Q: What is the target, and which site matters here?

A: It is Pseudomonas HigB, the mRNA-degrading endonuclease of the HigAB toxin-antitoxin module. The site combines its N-terminus with strands and a short helical turn further along the chain. All structures and binding outcomes here are predicted, not measured.

Q: Here is the target sequence: MHLLGRDKLGPLKGRDKGLDKWIVSWVSEVIHASWNDSADLLAQFPKAQQIASGIFRFCVVTGNYMIEVRVAFPQRVALITTLITIEESNGH

And here is the starting binder, a nanobody numbered sequentially along its chain: EVQLQASGGGLVQAGGSLRLSCAASRSLSDFVVFGWYRQAPGKQRELVASIAIDGGTYYPDSVKGRFAISRDNAENTVYLQMNSLKPEDTAVYYCNTLGFRMGDFWGQGTQVTVSS

A model of the two together, with the target as the first chain:
């Protein structure tokens, strides 16, 4: 897939070596993927959540974040739209 | 509120060339990706070219090497250069775009007919 919006991952970089390693691996897997539809994506990432047509959330290895991605399957484009913080503190 | 105007279709002999244009009502930099699709009678609509905001292009194998997508940001226009046309390329061609926070937008189709 043609991955856009990688700058959105900036807040995650340099926090933890395991997280940095996961980001590199995840980016590589997405770039080398060729998804025709949502079934191909979910087969490669079984724990990913489809929240709407063409919109997916990927769980980050630490469990505190999700990466929201808008996928244009025909165009082979994946756009990182949002980094979602899963807060343990209630009320955020 | 986004309008796409596709043009440049027509009748051409096999081996000939056509250039399609898709004029956008807004700056091309407002969109993630532009695509050209085609639909022949009784067939599903299929992508034939796309260009992302960073200039990255994609072509399916059926048209790779014959079709070229490009854009002119100053004219807010995306082009499809179609070369070495075949009767199988006969279809209605549509341009489409995807916004960052908006849904997809479609232009009206332009007929391309390739005679043998």
């Amino acid at each position: 897939m043609h991955l856009l919006g990688r700058d959105k991952l900036g807040p995650l970089k340099g926090r933890d070596k395991g997280l940095d390693k996961w980001i590199v691996s995840w980016v590589s897997e997405v770039i080398h993927a060729s998804w025709n539809d949502s079934a191909d994506l979910l087969a490669q990432f079984p724990k990913a959540q489809q929240i709407a047509s063409g919109i997916f959330r990927f769980c980050v290895v630490t469990g505190n974040y999700m990466i929201e991605v808008r996928v244009a399957f025909p165009q082979r484009v994946a756009l990182i739209t949002t980094l979602i913080t899963i807060e343990e503190s209630n009320g955020h | 509120e986004v309008q796409l105007q596709a043009s440049g279709g027509g009748l051409v002999q096999a081996g000939g060339s056509l250039r399609l244009s898709c004029a956008a009502s807004r700056s091309l930099s407002d969109f993630v990706v532009f695509g050209w699709y085609r639909q022949a009678p009784g067939k599903q609509r299929e992508l034939v070219a796309s260009i992302a905001i960073d200039g990255g292009t994609y072509y399916p194998d059926s048209v790779k090497g014959r079709f070229a997508i490009s854009r002119d940001n100053a004219e807010n226009t995306v082009y499809l250069q179609m070369n070495s046309l075949k009767p199988e390329d006969t279809a209605v061609y549509y341009c489409n775009t995807l916004g960052f926070r908006m849904g997809d937008f479609w232009g009206q189709g332009t007929q391309v007919t390739v005679s043998s």

Step 1 is I53R/R101Q, in the binder's CDR2 and CDR3 loops. Tell me what it does to predicted affinity.

A: The starting design has no reliable placement on HigB, so its contacts are unknown. The pair lowers predicted affinity and is dropped. It moves a positive charge between loops, but the variant cannot be placed either, leaving the cause open.

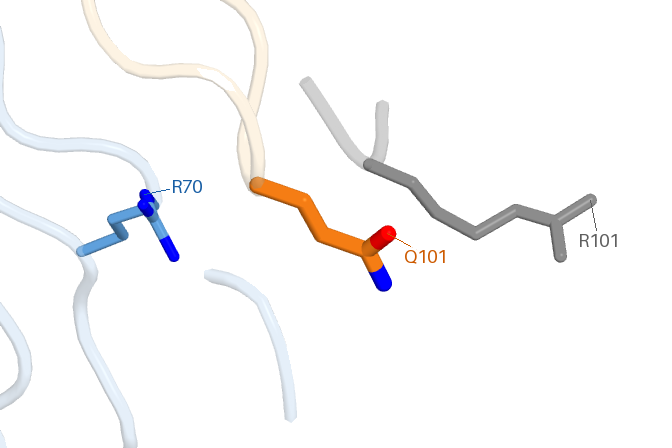
Binder mutation R101Q with target R70, showing the old side chain in gray, the new one in orange and the target in blue. These views use one predicted model apiece and draw its polar contacts as dashes; the description keeps to bonds found in a majority of the models.

Q: Is predicted binding worse or better with L98E/G99R, in CDR3?

A: Worse. Two charges replace a hydrophobic leucine and a flexible glycine, with no dependable contacts to show which matters.

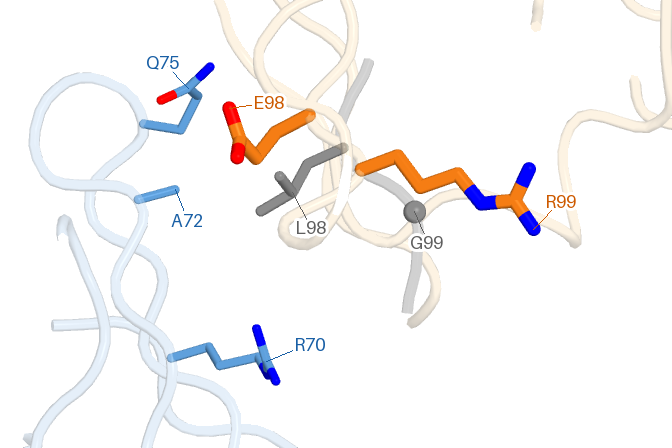
Binder mutations L98E/G99R with target R70, A72 and Q75.

Q: What would you anticipate from D54Y/F100L, adding an aromatic ring to CDR2 and removing one from CDR3?

A: A decline in predicted binding. The docking stays too uncertain to explain it.

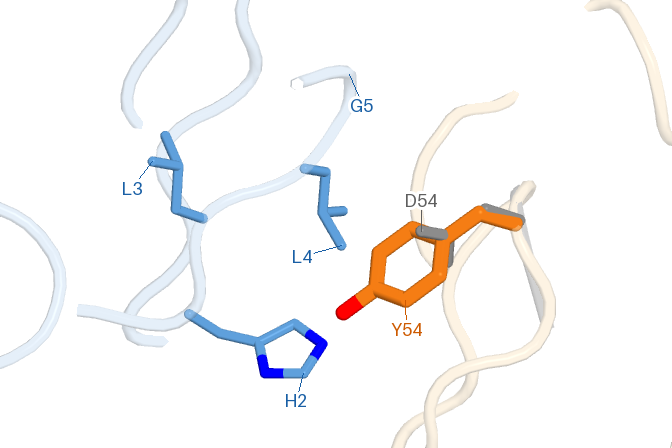
Binder mutation D54Y with target H2, L3, L4 and G5.

Q: Describe the predicted effect of G56I/L98I, in CDR2 and CDR3.

A: Negligible. Both positions become beta-branched, no clear binding arrangement emerges, and the starting sequence remains the working design.

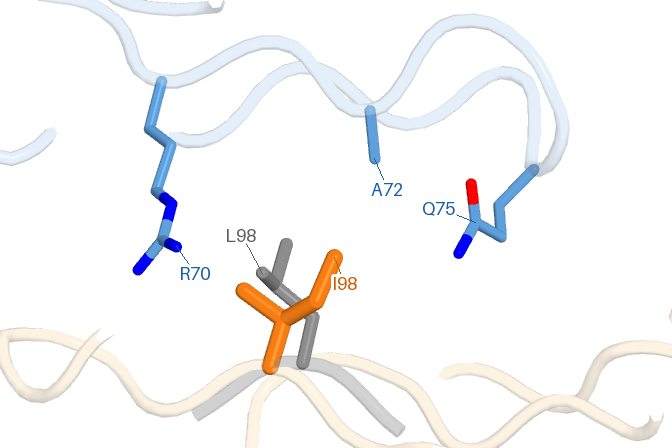
Binder mutation L98I with target R70, A72 and Q75.

Q: Summarise the binding consequence of A52L/Y58R, both in CDR2.

A: Reduced binding, as modelled. One mutation adds bulk and the other trades a ring for a positive charge, but the geometry is too doubtful to blame either.

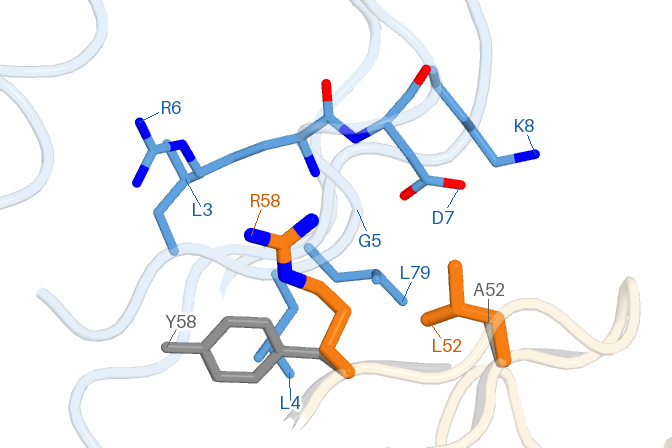
Binder mutations A52L/Y58R with target L3 through K8 and L79.

Q: Does D54T/D104M, removing an acid from both CDR2 and CDR3, make this a weaker binder?

A: Yes, it is predicted to be weaker. There is no trustworthy interface from which to read a reason.

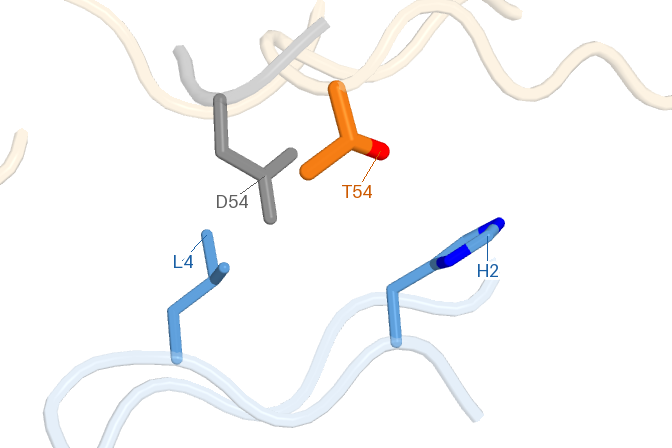
Binder mutation D54T with target H2 and L4.

Q: D54S/L98W puts a small polar residue in CDR2 and a large aromatic one in CDR3. Tell me what it does to affinity.

A: Lowers it, by prediction. Where the variant sits is unresolved, so the loss is unexplained, and the working design is still the original.

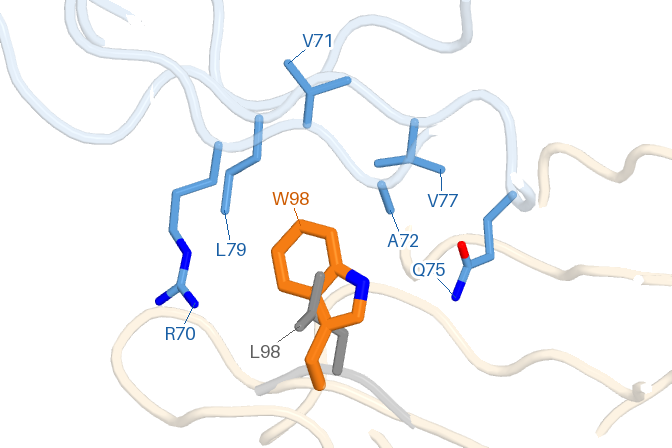
Binder mutation L98W with target R70, A72, Q75 and V77.

Q: Is predicted binding worse or better with Y58I/G99S, in CDR2 and CDR3?

A: Far better, and this becomes the working design. The binder now has a defined placement, with I58 against target M1 and H2, while S99 makes no consistent contact. Isoleucine may fit the target's N-terminus more neatly than the larger tyrosine, and serine may restrain CDR3 more than glycine does. They arrive together, so neither can take the credit alone.

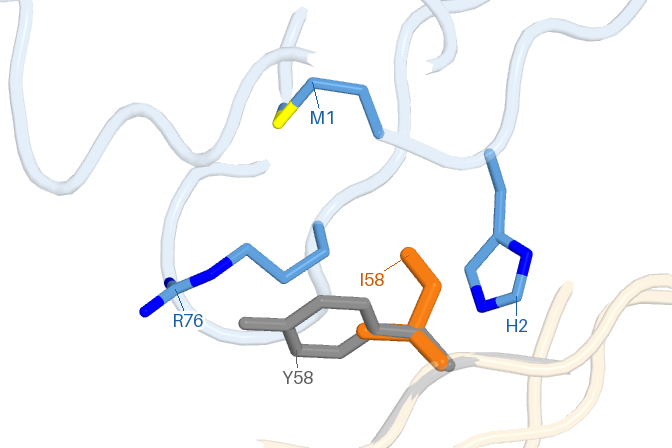
Binder mutation Y58I with target M1, H2 and R76.

Q: What would you anticipate from A52P/F100P in that design?

A: Binder A52 rests on target H2, and F100 lies across target R70, A72, V77 and L79. The prediction is a steep decline, with the defined placement lost. Proline restricts the backbone and removes an amide hydrogen, so it could distort either loop, besides sacrificing the phenylalanine's broad contact.

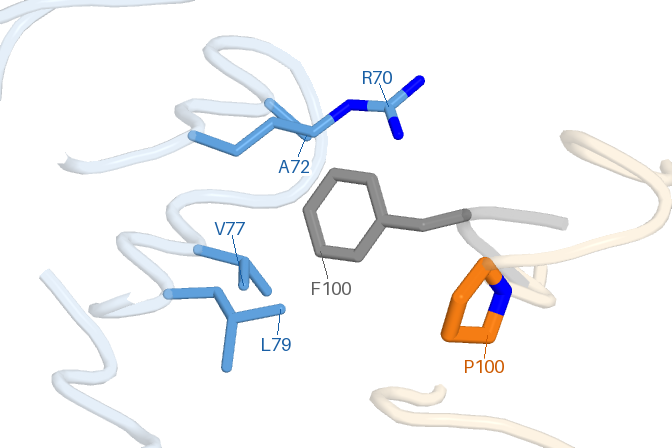
Binder mutation F100P with target R70, A72, V77 and L79.

Q: Describe briefly the consequence of V33N/S50Y.

A: V33, in CDR1, meets target Q75 and V77, and S50, in CDR2, hydrogen-bonds to target H2. Predicted binding falls sharply, and the binder no longer docks convincingly. Asparagine may be too polar beside the target's valine, or tyrosine too large for the serine's space.

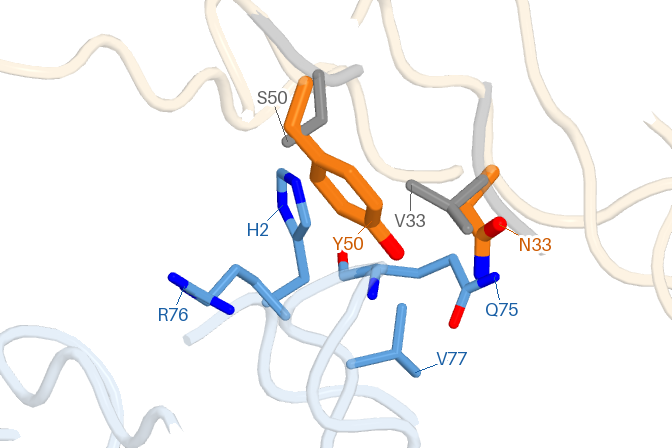
Binder mutations V33N/S50Y with target H2, Q75, R76 and V77.

Q: Summarise the binding consequence of N96W/F100W, both in CDR3.

A: Binder N96 hydrogen-bonds to target Q75, and F100 covers the patch around target A72. Modelled binding is greatly reduced, and the orientation becomes uncertain. Two tryptophans plausibly crowd the interface and disrupt the asparagine's bond.

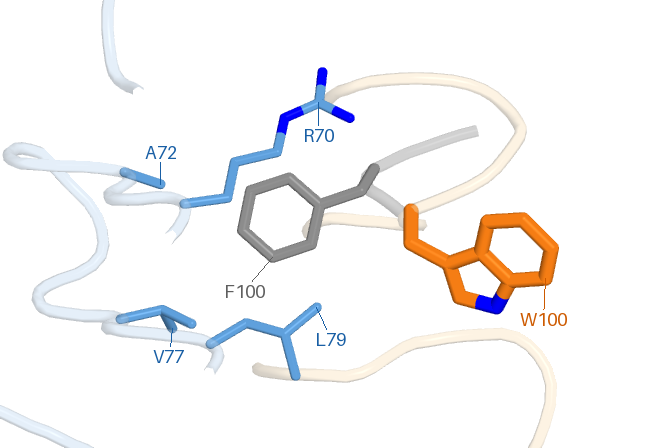
Binder mutation F100W with target R70, A72, V77 and L79.

Q: Does S50A/L98F make this a weaker binder?

A: Binder S50 bonds to target H2, and L98 leans on target Q75. With both replaced, yes, it is predicted to be much weaker and has no settled position. Alanine lacks the serine's hydroxyl, and a rigid ring may fit less well than leucine. Either could account for the loss.

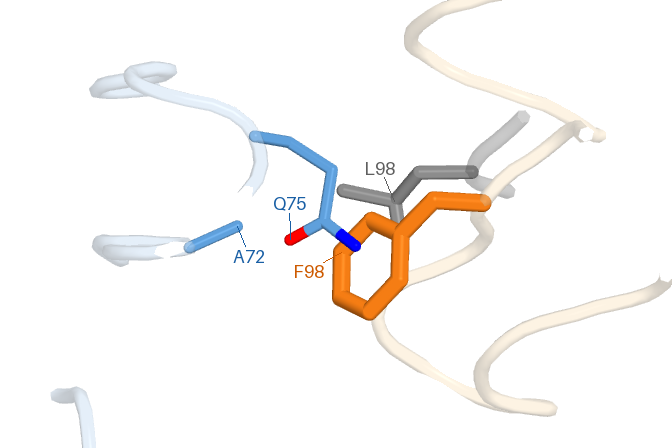
Binder mutation L98F with target A72 and Q75.

Q: Tell me what V32D/S50A does to affinity.

A: V32, in CDR1, sits against target V77, while S50 holds target H2. The pair lowers predicted affinity greatly, and the binder shifts. D32 only grazes target L79, and A50 meets target L4. Binder V33 leaves target Q75 and V77 for L4, and framework Y37 loses its hydrogen bond to the backbone of target P74.

New contacts, including binder L47 on target H2 and a salt bridge from binder D54 to target K8, do not compensate. Putting a charge at a hydrophobic contact while removing a polar anchor probably undermines the earlier arrangement.

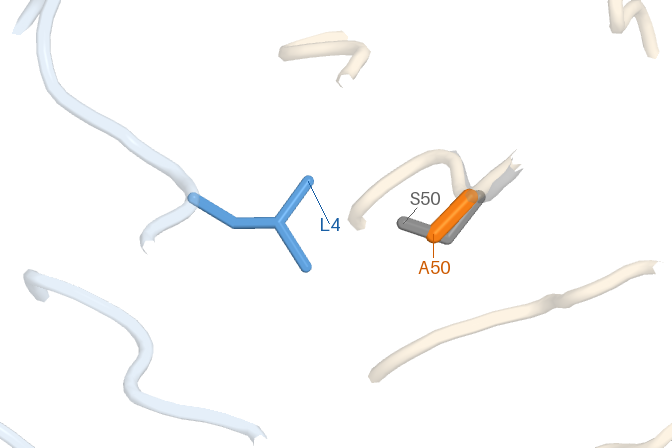
Binder mutation S50A with target L4.

Q: Is binding worse or better with S50K/G56S, both in CDR2?

A: Both old residues hydrogen-bond to target H2, G56 through its backbone. Predicted binding is far worse, and the binder cannot be placed reliably. Lysine may be too long to replace serine, and position 56 may need glycine's backbone freedom.

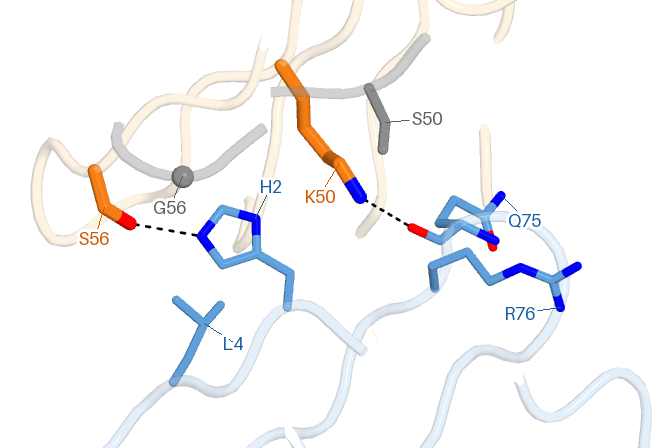
Binder mutations S50K/G56S with target H2, L4, Q75 and R76.

Q: S50R/N96R replaces the binder's hydrogen-bond partners for target H2 and Q75. What would you anticipate?

A: A decline in predicted binding. R50 bonds to the backbone of target Q75 instead of to H2, and R96 touches Q75 without a hydrogen bond. Binder T97 gains a backbone bond to Q75, and L98 reaches target A72 and V77. However, binder Y37 loses its bond to target P74, V33 leaves target Q75, and A52 leaves target H2. The long arginines seem to find new partners at the expense of a closer fit.

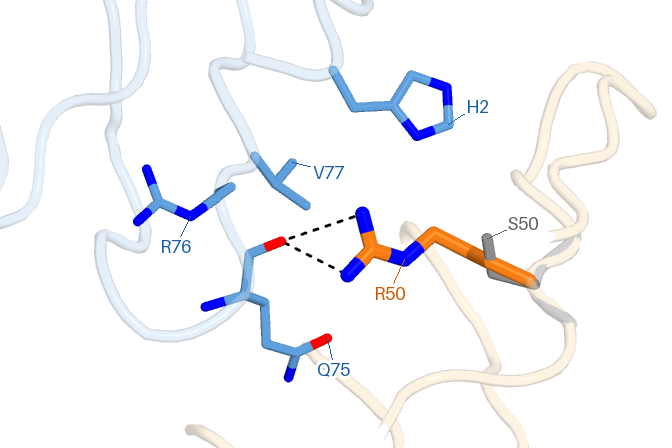
Binder mutation S50R with target H2, Q75, R76 and V77.

Q: Describe briefly the consequence of R101D/G103R, in CDR3.

A: Neither old residue contacts the target consistently. The prediction is an improvement, and both mutations join Y58I/G99S in the working design. D101 just brushes target R70, and R103 has no stable partner. Binder A52 gains target L4, and L98 gains target A72 and V77, while F100 withdraws from target R70, A72 and V77.

An acid may suit the neighbourhood of the positive R70 better than another arginine, but the contact is slight, so reshaping of the loop could matter as much. The two mutations' contributions cannot be separated.

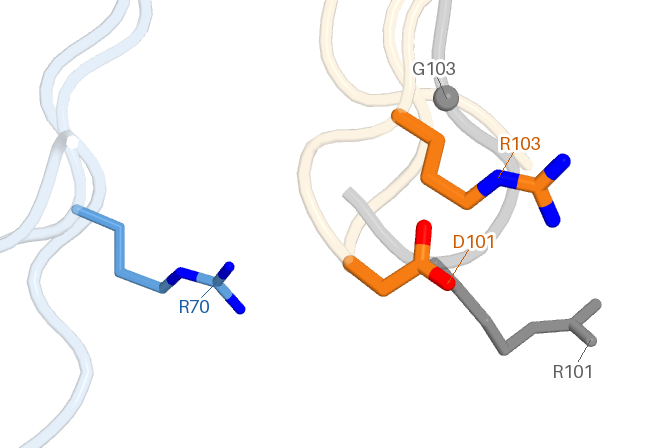
Binder mutations R101D/G103R with target R70.

Q: Summarise the binding consequence of S50A/A52F in this design.

A: Binder S50 bonds to target H2, and A52 nestles against target H2 and L4. Expected binding is greatly reduced. A50 has no lasting contact, while F52 reaches target H2, R76 and V77, and binder D54 gains a hydrogen bond to H2. Meanwhile binder I58 loses target M1 and H2, and V33 loses target V77. The ring may wedge its neighbours away, compounding the loss of the hydroxyl.

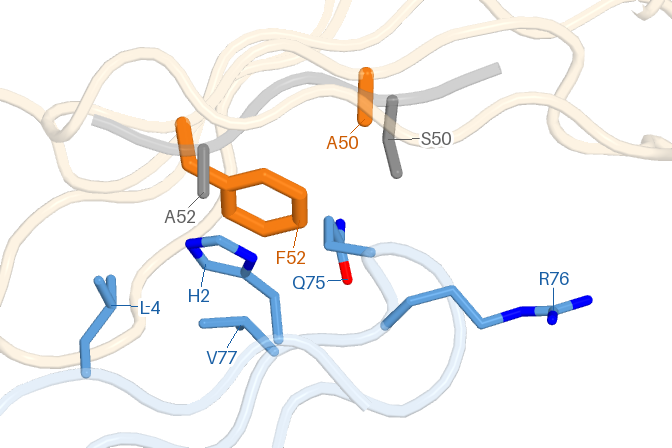
Binder mutations S50A/A52F with target H2, L4, Q75, R76 and V77.

Q: Does G56I/D104N make this a weaker binder?

A: At this point binder G56 only skims target H2, and D104 lightly touches target Q75. Yes, predicted binding weakens, so the pair is dropped. I56 stays at the fringe of H2, although N104 gains a hydrogen bond to Q75. These contacts do not explain the loss, which might reflect backbone strain or the missing charge.

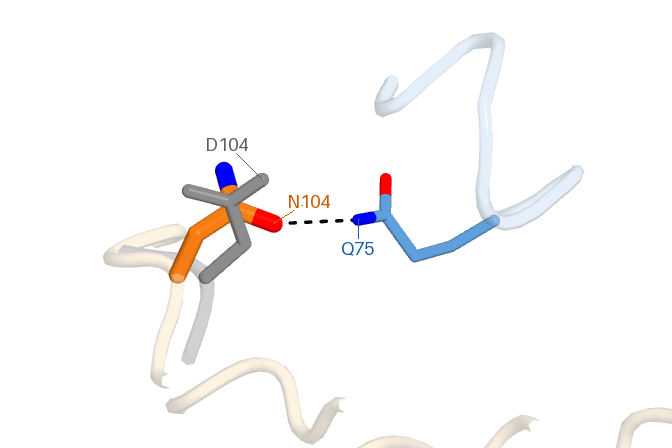
Binder mutation D104N with target Q75.

Q: Which design is best overall?

A: The one carrying Y58I/G99S/R101D/G103R, predicted to bind far better than the start, with moderate confidence in its interface. Its sequence is: EVQLQASGGGLVQAGGSLRLSCAASRSLSDFVVFGWYRQAPGKQRELVASIAIDGGTIYPDSVKGRFAISRDNAENTVYLQMNSLKPEDTAVYYCNTLSFDMRDFWGQGTQVTVSS

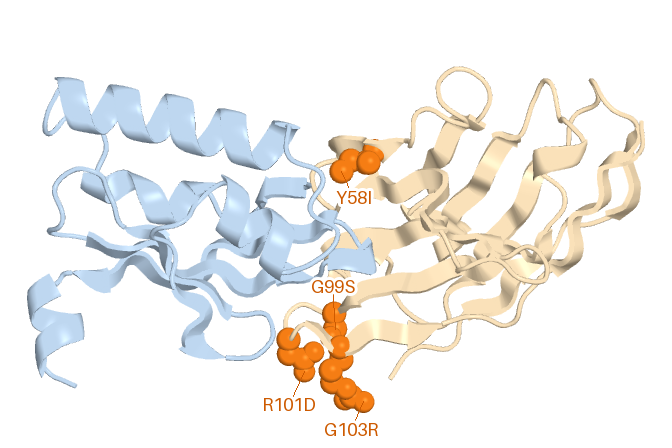
The whole final complex, with the target in pale blue, the binder in pale orange and the side chains that differ from the start as orange spheres.

Q: What does this target want from a binder?

A: The predictions favor compact hydrophobic contacts around well-placed hydrogen bonds. At the target's N-terminus, binder I58 covers M1 and H2, a small A52 fits against H2 and L4, and binder I53 and D54 also meet L4. Binder S50 offers target H2 a short polar side chain. Every variant replacing it fares worse, though each carries a second mutation.

Around the helical turn, binder Y37 bonds to the backbone of target P74, and binder N96 to target Q75. The binder's aliphatic V32, V33 and L98 gather on target V77, while its M102 lies along target R70, V71 and A72. The favored CDR3 also carries S99, D101 and R103, which make little direct contact and may act through loop shape or charge.

With the caution that all mutations come in pairs, the predictions disfavor bulk at binder positions 50, 52 and 96, polar or charged replacements for V32 and V33, and prolines at 52 and 100. They also favor preserving the existing contacts with target H2 and P74 over trading them for new ones.